Substitutions in a minibinder against a JAB domain-containing protein

Let us begin with the surface the binder covered: a patch of beta strands and adjoining loops on a JAB domain-containing protein from Rhizobiaceae. Hydrophobic side chains lay there alongside charged ones, with both ends of the target chain close by. Every structure and outcome here was computed, and none was tested by experiment.

The target sequence: MDNIVLEWQPAKFVLIHLDCLKKMSRYTRGSERDREAGGIFLGNYRGLHTEITAITEPLPLDRRGRFVFDRNDPGHHQAARSAWTRSGRTTTFTGEWHTHPEDVPFPSSVDLGTWAELVKKSVDPLTFIILGWRSNWYGVGHGGRIYPARPVS

The starting minibinder, 88 residues long: MATRRQRAYEDKRDLVFSFLRDGGGPDDPEARRRLREAIRTLGRMTSDPELQRRADRALRALDKDPPDTRKVYVQALKFAAAASRFRR

From the binder's fourth helix, Tyr73, Val74, Leu77, Lys78 and Ala81 covered a patch that included the target's Val5, Phe13 and Leu15. From its first helix, Phe17 and Arg21 rested on the target's Arg46 and Gly47. Salt bridges linked binder Arg54 and Lys78 to target Asp2, and binder Arg70 to target Glu7. This design was the first incumbent, the best so far, and each mutant was made from the incumbent of the moment.

1. Changing tyrosine 73 to glutamate, in the fourth helix, made predicted affinity fall sharply. The tyrosine had lain against the target's Ala11 and Phe13, whereas the mutant could not be placed reliably on the target. Burying a carboxylate against those nonpolar side chains was probably too costly. The starting design stayed.

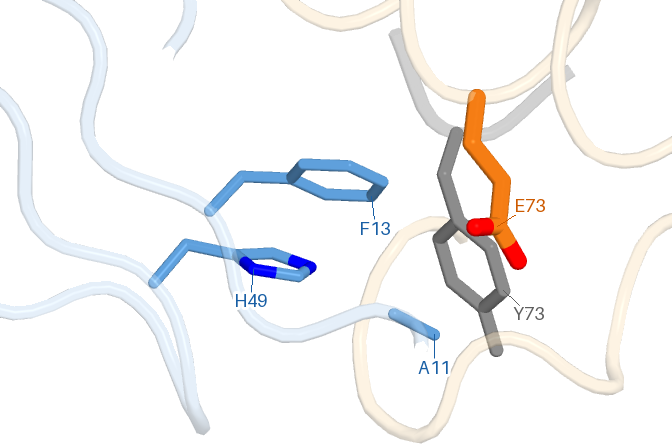
Binder tyrosine 73 to glutamate, with the old side chain in gray, the new one in orange, and target Ala11, Phe13 and His49 in blue. Only one of the repeated predictions is pictured each time, with dashes for its possible hydrogen bonds; the text follows the consensus of the predictions, so the two can differ.

2. This mutant combined arginine 21 to glutamate, in the first helix, with alanine 81 to glycine, in the fourth, and it outperformed the incumbent in silico. Glu21 kept the contact with target Gly47 and added Arg46, plausibly a better neighbor for an acid than for another arginine. Gly81 only grazed target Leu15, where alanine had packed. Elsewhere, binder Asp14 gained a salt bridge to target Arg46 and binder Phe17 reached Leu15, while binder Lys78 lost its bridge to target Asp2. Neither substitution could be credited alone, and both were carried forward.

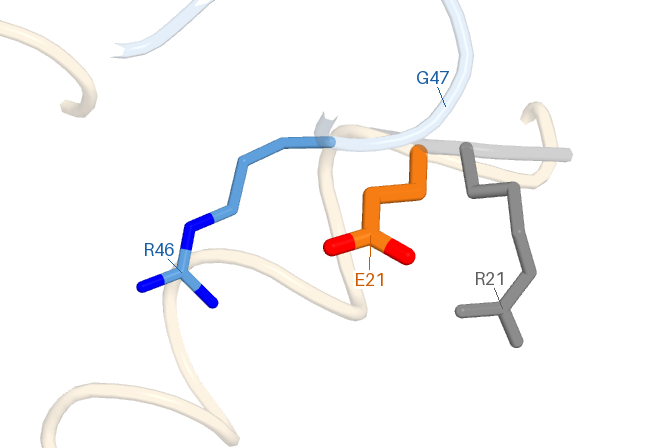
Binder arginine 21 to glutamate, beside target Arg46 and Gly47.

3. With tyrosine 73 to methionine, the binder was predicted to bind far more tightly. Both side chains lay against target Phe13, but hydrogen bonds appeared elsewhere: between the backbones of binder Glu21 and target Leu48, and from binder Lys71 to the backbone of target Ser153. A flexible, nonpolar side chain may have let the helices settle better than the rigid ring had. Met73 joined the incumbent.

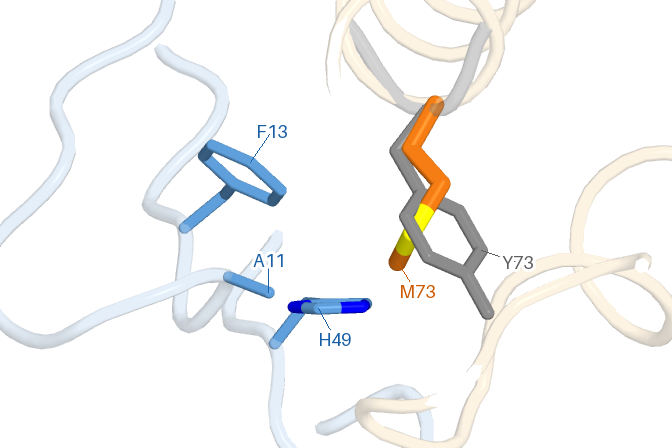
Binder tyrosine 73 to methionine, near target Ala11, Phe13 and His49.

4. Phenylalanine 17 to glycine and glutamate 21 to leucine, both in the first helix, were together expected to reduce affinity greatly. The ring had covered target Leu15, Arg46 and Glu51, and the glutamate had met the target from Arg46 to Leu48. No dependable binding arrangement remained. Glycine removed the ring's packing surface and leucine removed a charge near the arginine, so either could have been responsible.

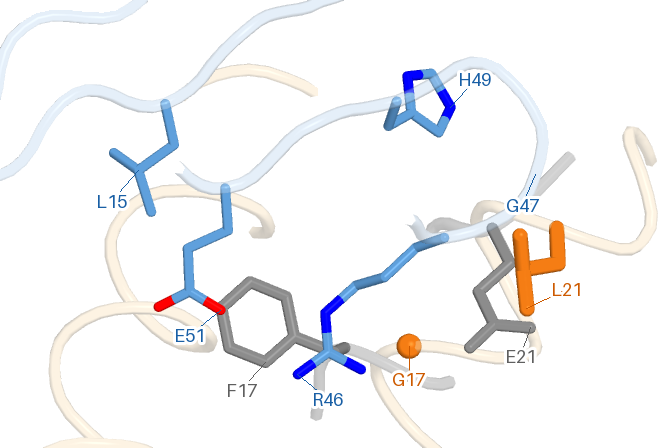
Binder phenylalanine 17 to glycine and glutamate 21 to leucine, with target Leu15, Arg46, Gly47, His49 and Glu51.

5. In the fourth helix, glutamine 75 to tryptophan came with leucine 77 to isoleucine, and predicted affinity decreased steeply. Gln75 had only brushed target Ser153, while Leu77 had sat on target Val5 and Phe13. The mutant's position on the target was uncertain. Isoleucine's branch near the backbone may have spoiled the fit, or tryptophan may have crowded the edge.

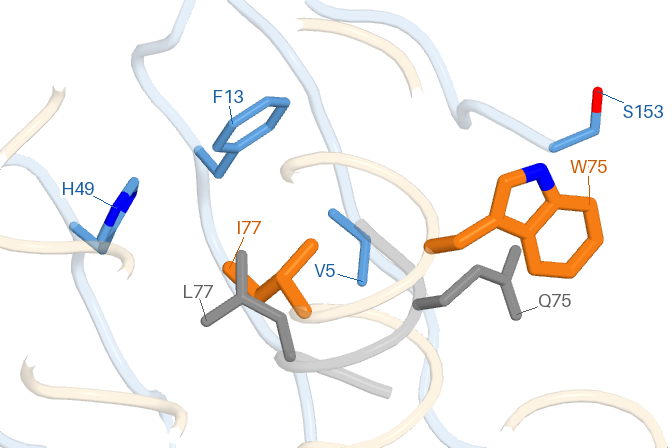
Binder glutamine 75 to tryptophan and leucine 77 to isoleucine, with target Val5, Phe13, His49 and Ser153.

6. Phenylalanine 17 to histidine underperformed in silico by a wide margin. Histidine still leaned on target Arg46 but gave up Leu15 and Glu51, and binder Lys71 and Val74 both lost hold of target Ser153. A smaller, more polar ring apparently could not cover the same ground.

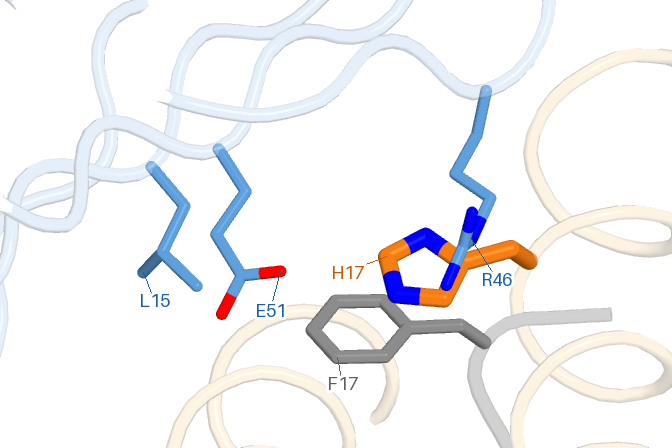
Binder phenylalanine 17 to histidine, facing target Leu15, Arg46 and Glu51.

7. The mutant carrying phenylalanine 17 to valine was predicted to bind much more weakly. Where the ring had spanned target Leu15, Arg46 and Glu51, there was now no trustworthy complex to inspect. Valine is nonpolar but short, which suggested that this site needed reach and a broad face as well as hydrophobicity.

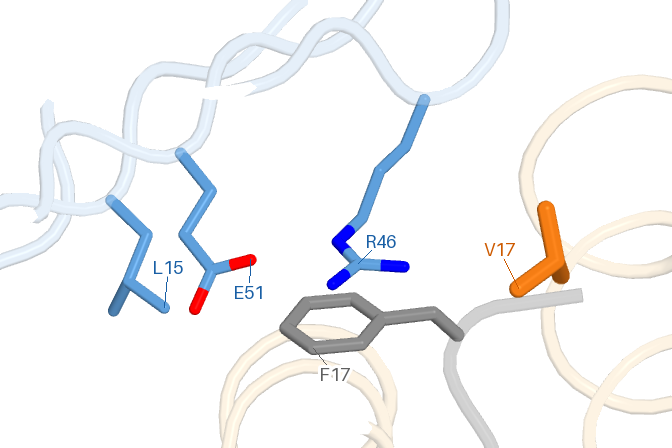
Binder phenylalanine 17 to valine, facing target Leu15, Arg46 and Glu51.

8. Next came arginine 13 to glutamate, in the first helix, with alanine 82 to phenylalanine, in the fourth. Predicted affinity fell a long way. Arg13 had sat near the like charge of target Arg46, so an acid looked reasonable, yet the mutant found no convincing placement. Ala82 had just skimmed target Asn3, and a ring may not have fitted there, although the two effects could not be separated.

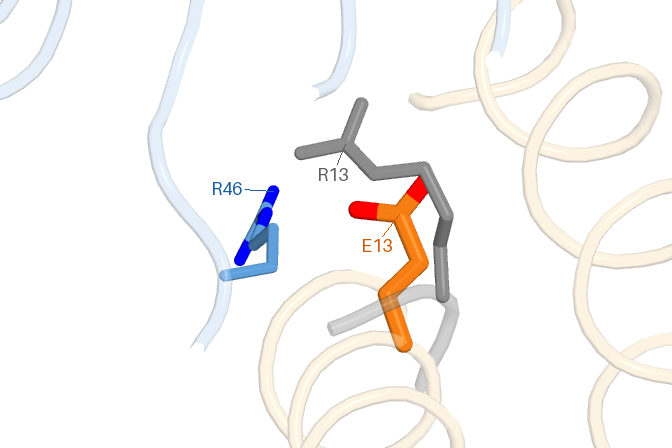
Binder arginine 13 to glutamate, near target Arg46.

9. Lysine 78 to glutamate, in the fourth helix, was expected to reduce affinity severely. Lysine had packed against target Val5, whereas glutamate made only glancing contact with Val5 and Asn3, and binder Lys71 lost its hydrogen bond to target Ser153. The shorter side chain probably offered too little hydrocarbon, and its charge may have been unwelcome near target Asp2.

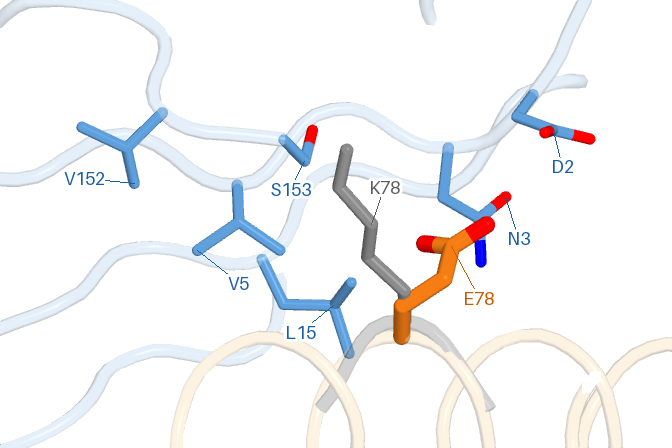
Binder lysine 78 to glutamate, among target Asp2, Asn3, Val5, Leu15, Val152 and Ser153.

10. On changing aspartate 14 to tryptophan, in the first helix, predicted affinity decreased greatly. The salt bridge to target Arg46 gave way to packing against Asn44 and Arg46, and the hydrogen bonds to target Leu48 and Ser153 disappeared. Added bulk seemed a poor exchange for a charge pair.

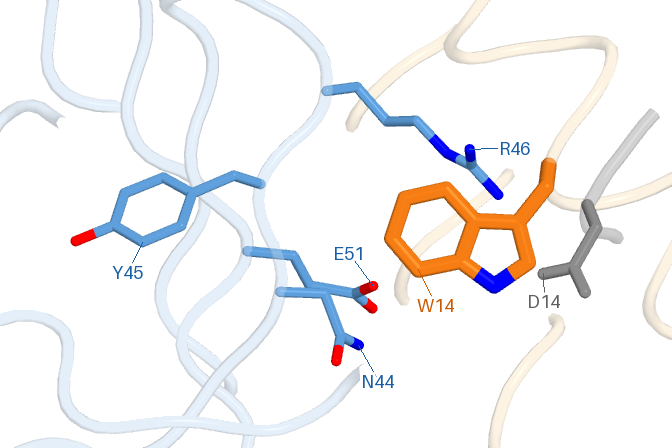
Binder aspartate 14 to tryptophan, with target Asn44, Tyr45, Arg46 and Glu51.

11. Aspartate 14 to glutamine heavily underperformed the incumbent in silico. Glutamine formed a hydrogen bond to target Arg46 in place of the salt bridge, and the bonds to target Leu48 and Ser153 were again lost. Since even a modest polar substitute fell short, the negative charge itself probably mattered.

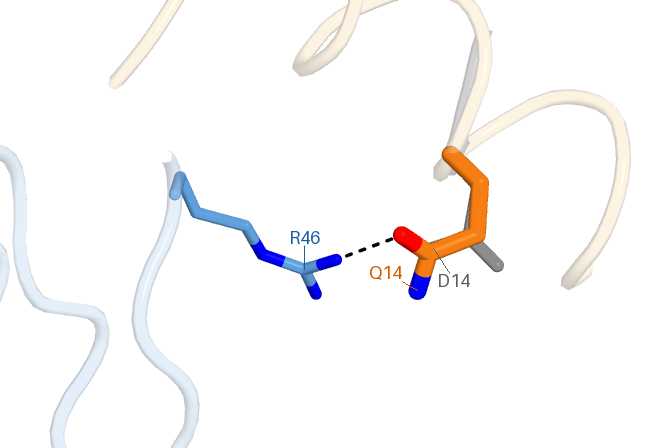
Binder aspartate 14 to glutamine, beside target Arg46.

12. Glutamate 21 to aspartate and leucine 77 to valine gave a mutant predicted to bind far more weakly. Glu21 had lain along target Arg46 to Leu48, and Leu77 on target Val5 and Phe13; afterward, the binder had no well-defined seat. Each substitution kept the chemical class but removed a carbon, so reach may have mattered at either site or both.

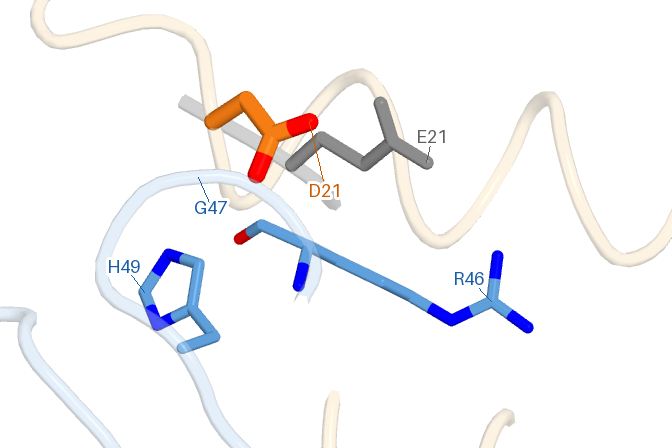
Binder glutamate 21 to aspartate, with target Arg46, Gly47 and His49.

13. With lysine 78 to threonine, predicted affinity fell. Packing against target Val5 dwindled to faint touches on Asp2, Asn3, Val5 and Ser153, and the hydrogen bond from binder Lys71 went too. Threonine was likely too short, though it cost less than glutamate had, perhaps because it brought no negative charge.

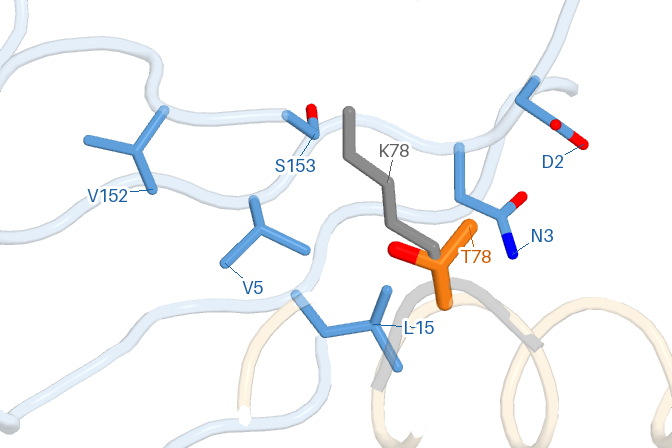
Binder lysine 78 to threonine, among target Asp2, Asn3, Val5, Leu15, Val152 and Ser153.

14. Glutamine 75 to glutamate was expected to reduce affinity. Glutamine had brushed target Ser153, glutamate made no lasting contact, and binder Lys71 and Val74 also let go of that serine. Because Ser153 ended the target chain, repulsion from its terminal carboxylate was one possible reason.

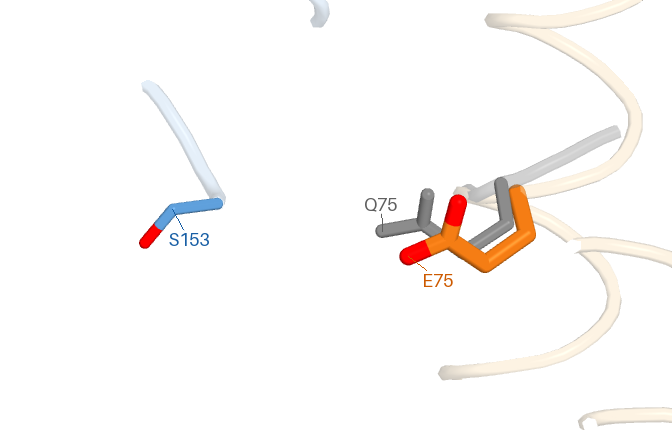
Binder glutamine 75 to glutamate, near target Ser153.

15. Pairing leucine 20 to phenylalanine, in the first helix, with arginine 85 to lysine, in the fourth, brought a large decrease in predicted affinity. Position 20 traded a backbone hydrogen bond to target His49 for packing against it, and the bonds to target Leu48 and Ser153 were lost. Neither residue at 85 held a steady contact. The ring may have displaced the first helix, but it was not tested alone.

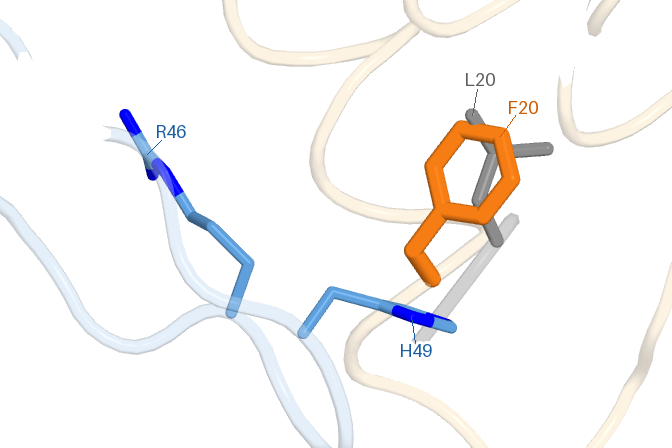
Binder leucine 20 to phenylalanine, with target Arg46 and His49.

16. With lysine 78 to methionine, predicted affinity rose. Lysine had packed only against target Val5, while methionine nestled against Asp2, Asn3, Ile4, Val5 and Ser153. A long, uncharged side chain apparently filled the space between the target's two ends better. Binder Lys71 lost its hydrogen bond here too, so that loss alone seemed unlikely to explain the earlier setbacks. Met78 was kept.

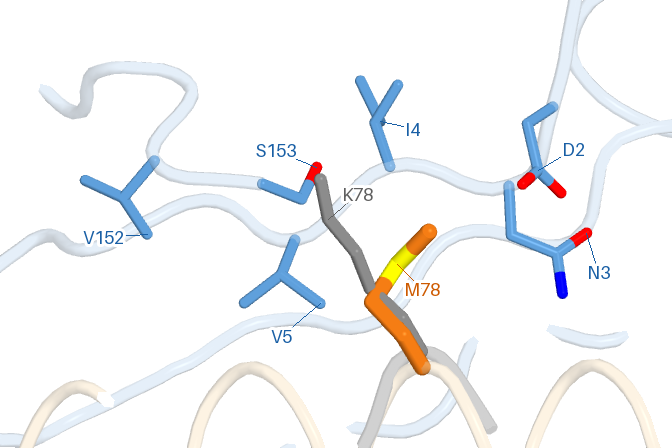
Binder lysine 78 to methionine, among target Asp2, Asn3, Ile4, Val5, Val152 and Ser153.

The best design therefore carried Glu21, Met73, Met78 and Gly81, and it was predicted to bind far more tightly than the start, with a confidently modelled interface.

Its sequence: MATRRQRAYEDKRDLVFSFLEDGGGPDDPEARRRLREAIRTLGRMTSDPELQRRADRALRALDKDPPDTRKVMVQALMFAGAASRFRR

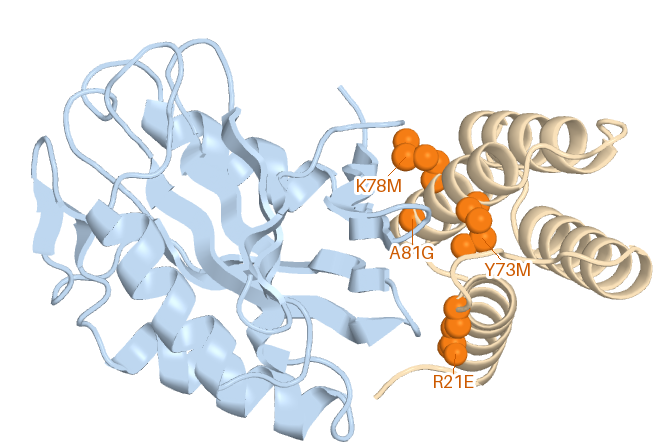
The whole final complex, with the target in pale blue, the binder in pale orange, and side chains that differ from the start as orange spheres.

So what did this target want from a binder? On the fourth helix, the predictions favored a nonpolar face of Met73, Val74, Leu77 and Met78 over the target's Val5, Phe13 and chain ends. Long, flexible, uncharged side chains did best at 73 and 78. Around that face, binder Arg54 and Arg85 paired with target Asp2, and binder Arg70 with target Glu7, although these were never tested singly.

On the first helix, the predictions favored surrounding target Arg46, with an acid at 14 and a large nonpolar ring at 17. Glutamate at 21 also fitted, with its backbone bonded to target Leu48, but its benefit was never separated from that of Gly81. The choices to avoid, by these predictions, were acids at 73, 75 or 78, smaller side chains at 17 or 78, and neutral ones at 14. Beta-branched residues at 77 and added rings at 20, 75 or 82 also deserved caution, though they appeared only in double mutants.